# Nanobody designs against an Alphaproteobacteria NIPSNAP domain-containing protein

Target sequence: MIIDHRTYYTKAARTGDFLSLWERMALPYQMKYLEDFIGMFTCDVGDLSQIVHLWRYENQGERERRRTEMYQDPGWLQYIEELKASELLVKMENKILKPVSFSPMQ

Starting nanobody, numbered sequentially rather than by an antibody scheme: QVQLVESGGGLVQAEGSLRLSCLVSGDTIEHRILGWYRQAPGKQREFVARIFNENLTVYADSVRGRFTISKDNSKKTLYLQMGSLQPEDTAVYYCRLNSFGIYWGQGTQVTVSS

Predicted structure:
């Protein structure tokens, strides 16, 4: 099991606009193709521009296969065009995490 | 402790209907991904349907238009309404909950006779 820990950074005071766009145009396709949405979080203290979301996969091969299929969907491509036009995001990054032996999530 | 218990399976004639239920105890199902999977004899378990909420459902191509997934958060129950059943739908049907961990039910047998 792996976790894709994704961090998006919005322009100041624009996290709400991004969340609205993402829920409307991105989430349906991520739920269609990616199997396991753990959650999405905003940052209440620290860098208020941050939005964190976590996805669980069995392994890297499964992650790559599912994301490749999603990237080919016209609805996902429509989301990408709207995201680019909105200029809401400044930066995106991810970390691929593995559980340690004493982690309750395995 | 999280437990999933399927019910509603049985023997049905082709073109018939069944409604499967999956009762979840020990967790909430609100804001959870739940799904149905099935395994026919000698085959690998395959995806049938998945739900996050009433507006976010996914179906395998083989069941789209015939099956409807739904859930009742207050009753902690996942449903699968199966219509226009065919012999190829014969399998053990399992429910799955994506929560802190991944949880599976014990399965319920659905047998469709010609």
């Amino acid at each position: 099991m792996i976790i894709d820990h994704r961090t998006y950074y919005t322009k100041a005071a624009r996290t709400g606009d991004f969340l609205s766009l993402w829920e409307r145009m991105a989430l349906p396709y991520q739920m269609k193709y990616l199997e396991d949405f753990i959650g999405m979080f905003t940052c209440d203290v620290g860098d208020l521009s941050q939005i964190v979301h976590l996805w669980r996969y069995e392994n890297q091969g499964e992650r790559e296969r599912r994301r490749t299929e999603m990237y080919q969907d016209p609805g996902w491509l429509q989301y990408i065009e709207e995201l680019k036009a909105s200029e809401l995001l400044v930066k995106m990054e991810n970390k691929i995490l593995k559980p340690v032996s004493f982690s309750p999530m395995q | 402790q999280v437990q999933l218990v399927e019910s509603g399976g049985g023997l049905v004639q082709a073109e018939g209907s069944l409604r499967l239920s999956c009762l979840v105890s020990g967790d909430t199902i609100e804001h959870r991904i739940l799904g149905w999977y099935r395994q026919a004899p000698g085959k690998q378990r395959e995806f049938v349907a998945r739900i996050f909420n009433e507006n976010l459902t996914v179906y395998a191509d083989s069941v789209r238009g015939r099956f409807t997934i739904s859930k009742d958060n207050s009753k902690k129950t996942l449903y699968l309404q199966m219509g226009s059943l065919q012999p190829e739908d014969t399998a053990v049907y399992y429910c799955r909950l994506n929560s802190f961990g991944i949880y599976w039910g014990q399965g319920t047998q659905v047998t469709v006779s010609s």

All structures and binding effects here were predicted by computation, not measured in a laboratory.

## 1. Positions 33, 98 and 100

Introducing I33->D/N98->D/F100->G into the starting binder sharply lowered its predicted affinity, and the starting sequence remained the reference. In CDR1, I33 had packed against target M31, D36 and F37. In CDR3, N98 had hydrogen-bonded to target D36, and F100 had rested on target P104 and M105. The variant had no reliable pose, but shedding two hydrophobic side chains while adding carboxylates near D36 was plausibly costly.

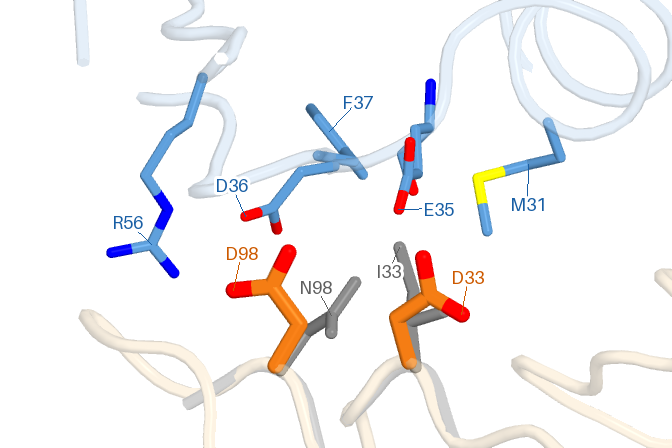
I33->D and N98->D overlaid on the reference pose near target M31, D36 and F37, with old side chains gray, new ones orange and target residues blue. Throughout, dashed lines are the polar contacts of just the one model drawn; the description keeps to bonds found in a majority of the models.

## 2. Positions 99 and 101

Applied to the reference, S99->G/G101->Y favored binding in the model, and this design became the new reference. G99 kept the serine's backbone hydrogen bond to target R56, which required no side chain. G101 had only grazed R56, whereas Y101 packed against target P104 and hydrogen-bonded to its backbone. That added contact may have helped, although the two edits were not separated.

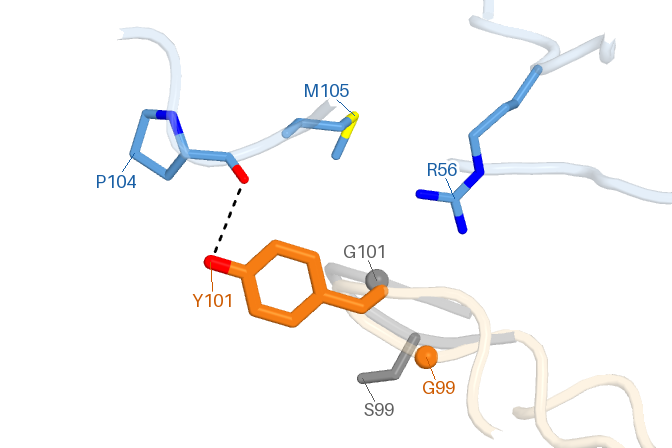
S99->G/G101->Y beside target R56, P104 and M105.

## 3. Positions 58, 100 and 101

V58->L/F100->Y/Y101->F greatly weakened predicted binding and was dropped. V58 in CDR2 had touched target K32, while the two CDR3 rings had covered target P104 and M105. Conservative as the edits looked, no dependable pose emerged to show which was responsible.

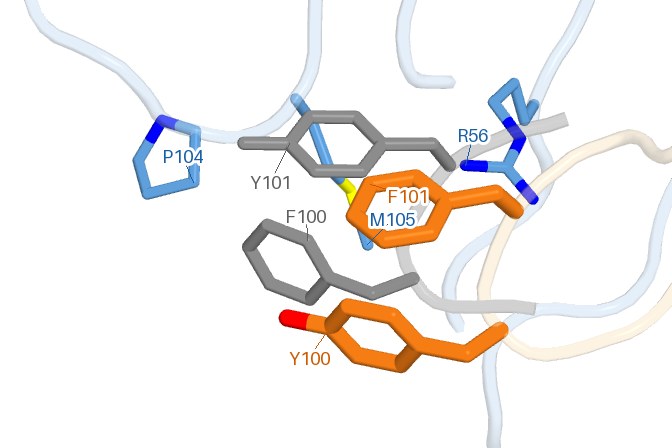
F100->Y and Y101->F near target R56, P104 and M105.

## 4. Position 101

Y101->F alone was predicted to be roughly affinity-neutral, so the reference kept tyrosine. Phenylalanine still packed against target P104 but could not hydrogen-bond to its backbone. The hydroxyl therefore seemed dispensable, and the loss in design 3 more likely involved V58->L, F100->Y or the combination.

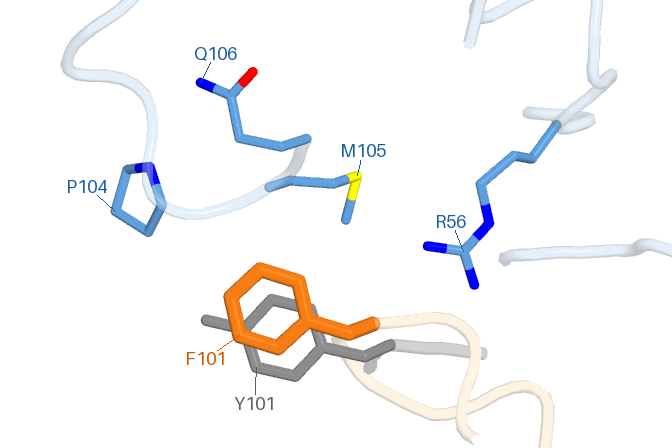
Y101->F beside target P104, M105 and Q106.

## 5. Positions 33 and 99

I33->N/G99->D reduced computed binding severely and was set aside. It put a polar amide where isoleucine had met target M31, D36 and F37, and a charge where the binder's backbone had bonded to target R56. No pose could be trusted, so any benefit from placing an acid near that arginine remained unshown.

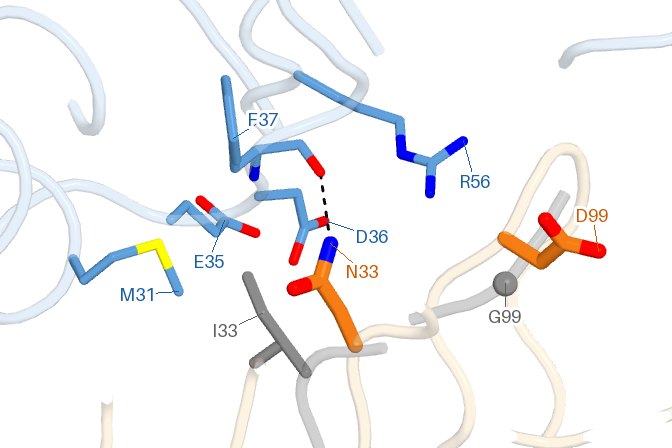
I33->N/G99->D near target M31, D36, F37 and R56.

## 6. Position 101

Introducing Y101->L raised the binder's predicted affinity, and the edit entered the reference. Leucine gave up both the packing and the hydrogen bond at target P104 and lay against target M105 instead. A smaller aliphatic side chain may have fitted beside the flexible methionine more easily than either aromatic ring had.

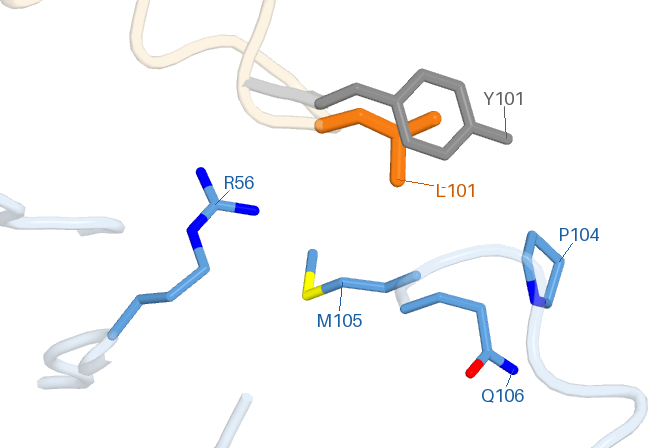
Y101->L beside target P104, M105 and Q106.

## 7. Positions 50, 56 and 100

Applied to the reference, R50->T/L56->M/F100->H strongly disfavored modelled binding and was discarded. In CDR2, R50 had hydrogen-bonded to the backbone of target M31 and K32, and L56 had packed against target L27 and P28. Threonine probably lacked arginine's reach, and histidine was a more polar partner for target P104 and M105. Without a credible pose, these remained possibilities.

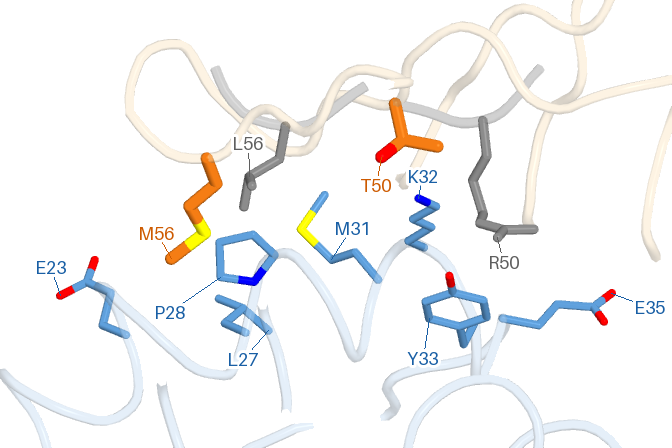
R50->T and L56->M near target L27, P28, M31 and K32.

## 8. Positions 50, 101 and 102

R50->Q/L101->F/I102->D weakened predicted binding by a wide margin, leaving the reference unchanged. Q50 kept the backbone bond to target M31 but lost the one to K32, and F101 packed against target P104 instead of M105. Where I102 had packed against target R56, D102 formed a salt bridge with it, but also sat near the like-charged target D36.

Elsewhere, binder Y37 and R96 lost their bonds to target E35, binder N98 lost its bond to D36, and R96 came close to the positive R56. The new salt bridge apparently could not offset this disrupted polar network.

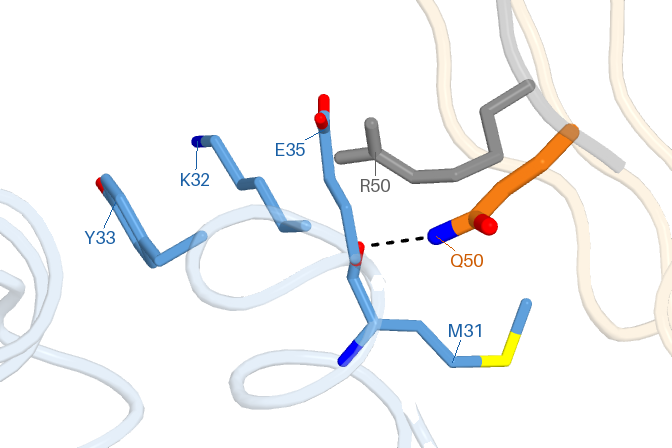
R50->Q beside target M31, K32 and E35.

## 9. Positions 33, 100 and 102

I33->V/F100->I/I102->P was strongly affinity-reducing in the prediction and was not kept. It trimmed the side chain facing target M31, removed the ring from target P104 and M105, and placed proline by target R56. Proline may have distorted CDR3, but the binder could not be positioned reliably enough to tell.

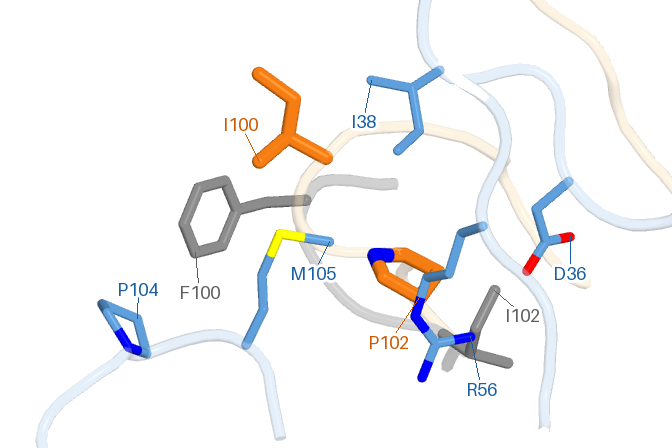
F100->I and I102->P near target R56, P104 and M105.

## 10. Position 52

F52->Y left computed binding about as it was and was not adopted here. Both rings packed against target M31 from CDR2. The added hydroxyl found no hydrogen-bond partner on the target, consistent with the ring doing the work.

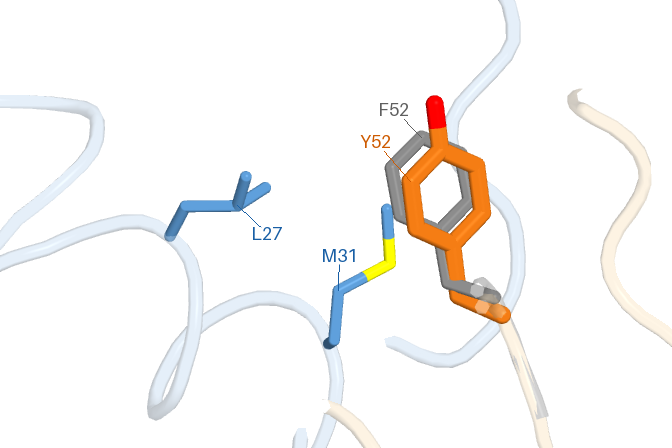
F52->Y beside target L27 and M31.

## 11. Position 100

Introducing F100->W lowered predicted affinity, so phenylalanine stayed. Tryptophan preserved both the backbone bond to target R56 and the packing against target P104 and M105. Farther away, binder V58 gained contact with target M31, and binder R64 approached the like-charged target K32. The larger ring may have shifted the binder, though its own contacts did not explain the loss.

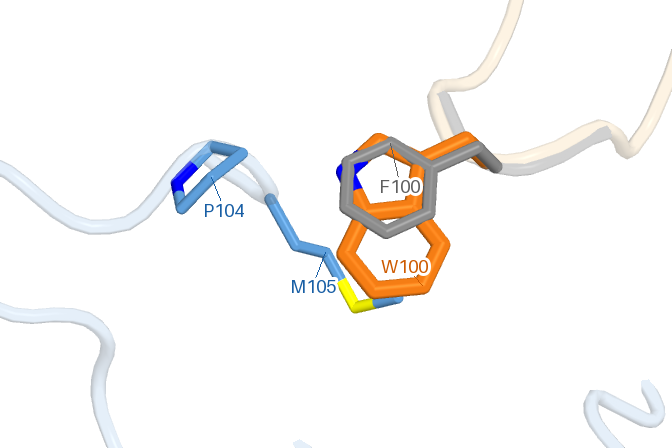
F100->W against target P104 and M105.

## 12. Positions 58, 100 and 101

Applied to the reference, V58->N/F100->W/L101->Y disfavored binding in the model and was dropped. N58 still touched target K32, W100 kept phenylalanine's contacts, and Y101 returned from target M105 to P104. Binder N98 lost a hydrogen bond it made in the reference to the backbone of target E35. W100 and Y101 had each fared worse in single comparisons, so little could be inferred about N58.

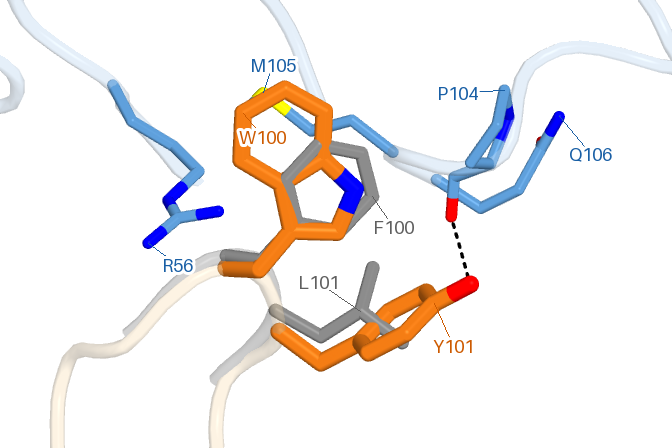
F100->W and L101->Y beside target R56, P104 and M105.

## 13. Positions 52 and 98

F52->Y/N98->A weakened predicted binding, and the reference stood. Y52 retained the packing against target M31. A98 still touched target D36 but lost asparagine's hydrogen bonds to it and to the backbone of target E35. Because F52->Y alone had been neutral, removing the amide from this acidic loop was the likely cause.

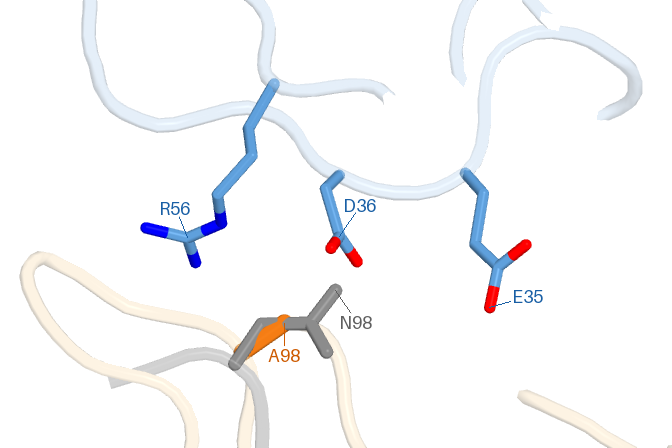
N98->A beside target E35, D36 and R56.

## 14. Positions 50 and 52

R50->Y/F52->M was predicted to be heavily affinity-reducing and was rejected. The edits removed the arginine that bonded to the backbone of target M31 and K32, along with the ring packed against M31. Altering both contacts at the end of this target helix may have been too much, although no convincing pose was available to check.

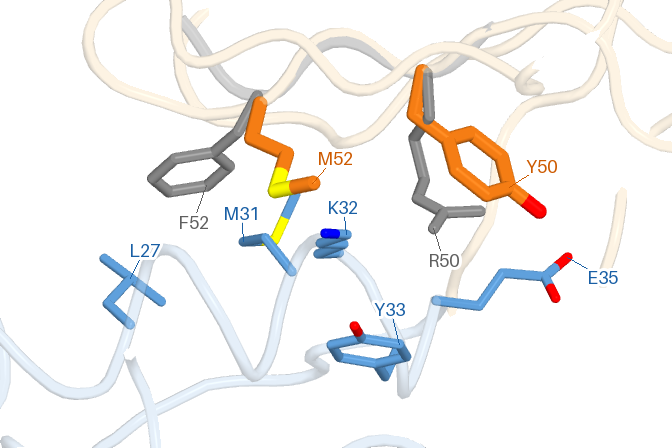
R50->Y/F52->M overlaid on the reference pose near target L27, M31, K32 and E35.

## 15. Position 33

I33->V left modelled binding essentially as it was, and isoleucine was retained. Valine still packed against target M31 but no longer reached D36 or F37, and binder N98 lost its bond to the backbone of target E35. Those contacts seemed expendable, which also pointed to the CDR3 edits as the likelier problem in design 9.

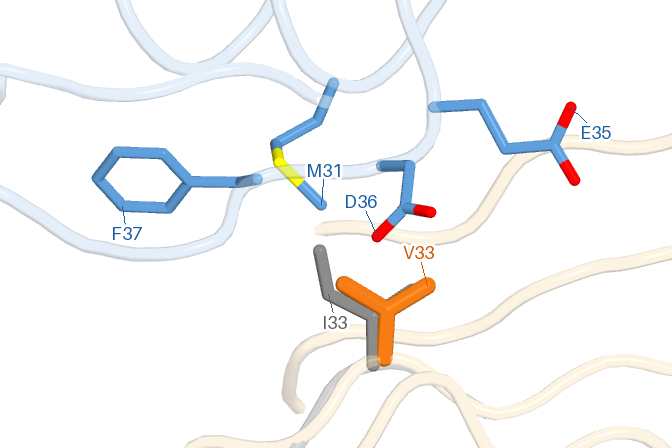
I33->V beside target M31, D36 and F37.

## 16. Positions 52, 53 and 58

Introducing F52->Y/N53->R/V58->F raised predicted affinity, and all three edits passed into the reference. Y52 packed against target L27 as well as M31. N53 had made no lasting contact, whereas R53 formed a salt bridge with target E23. F58 covered target M31 in addition to K32, while binder N98 lost its bond to the backbone of target E35.

CDR2 thus engaged more of the target's helical surface, pairing rings with nonpolar side chains and a positive charge with an acid. F52->Y had been neutral alone, so R53, F58 or the combination probably supplied the gain.

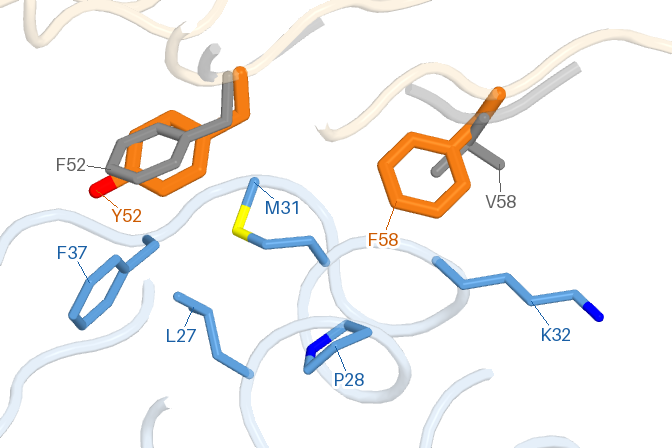
F52->Y and V58->F against target L27, P28, M31 and K32.

## 17. Positions 33, 52 and 100

Applied to the new reference, I33->L/Y52->W/F100->R strongly disfavored predicted binding and was discarded. It reshaped two side chains packed against target M31 and put a charge where phenylalanine had met the nonpolar target P104 and M105. That mismatch was a plausible cause, but the pose was too uncertain to single it out.

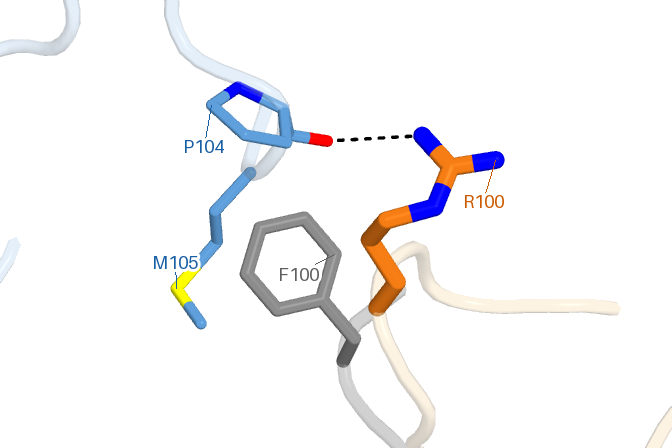
F100->R near target P104 and M105.

## 18. Position 50

R50->S weakened computed binding, so arginine stayed. In this reference, R50 bonded to the backbone of target M31 and K32 and formed a salt bridge with target E35. Serine made no persistent contact, and framework residue Y37 of the binder also lost its hydrogen bond to E35. This single edit suggested that the site needed a long, positively charged hydrogen-bond donor, in keeping with the losses in designs carrying threonine, glutamine or tyrosine there.

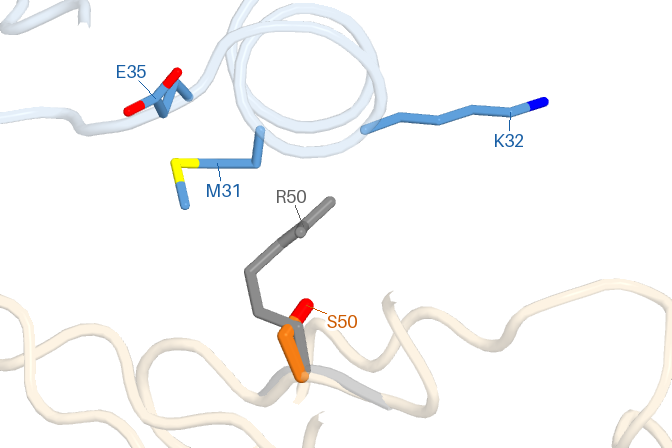
R50->S beside target M31, K32 and E35.

## 19. Positions 56, 58 and 101

L56->E/F58->W/L101->F was affinity-reducing in the model and was not kept. E56 merely brushed target L27, where leucine had packed against both L27 and P28. W58 added packing and a hydrogen bond to the backbone at target P28. F101 lay against target P104, which L101 had only skimmed in this reference.

Binder R96 and N98 gained polar contacts with target D36 and E35, respectively, but binder I33, R50 and Y52 each lost a contact. Putting a charge on the nonpolar L27 and P28 patch may have outweighed the gains, though no edit was isolated.

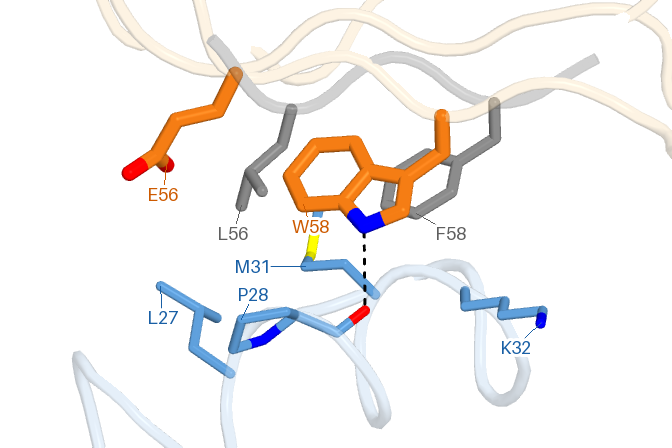
L56->E and F58->W near target L27, P28, M31 and K32.

## The best design and what the predictions favored

Design 16 was the best overall, carrying F52->Y/N53->R/V58->F/S99->G/G101->L relative to the start. Its predicted binding was far better than that of the starting nanobody, and its modelled interface was of moderate confidence.

Final sequence: QVQLVESGGGLVQAEGSLRLSCLVSGDTIEHRILGWYRQAPGKQREFVARIYRENLTFYADSVRGRFTISKDNSKKTLYLQMGSLQPEDTAVYYCRLNGFLIYWGQGTQVTVSS

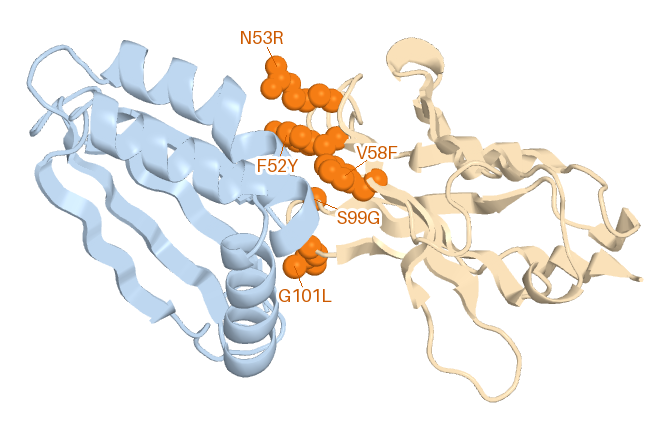
The whole final complex, with the target pale blue, the binder pale orange and side chains that differ from the start as orange spheres.

Along target L27, P28, M31 and K32, the predictions favored hydrophobic cover from the binder: aromatic rings at 52 and 58, leucine at 56, and isoleucine or valine at 33. They favored positive charges and hydrogen-bond donors facing the target's acids, with binder R53 at E23, binder Y37, R50 and R96 around E35, and binder N98 at D36.

In CDR3, the favored arrangement had the backbone of G99 and F100 bonded to target R56, I102 packed against that arginine, and the F100 ring on target P104 and M105. Leucine was preferred at 101, although its direct contact was slight in the final model.

The clearest edits to avoid were shortening R50, enlarging F100 to tryptophan and, probably, removing the N98 amide. Every design that replaced F100 or introduced an acidic residue was predicted to bind worse, though the acids always arrived with other edits.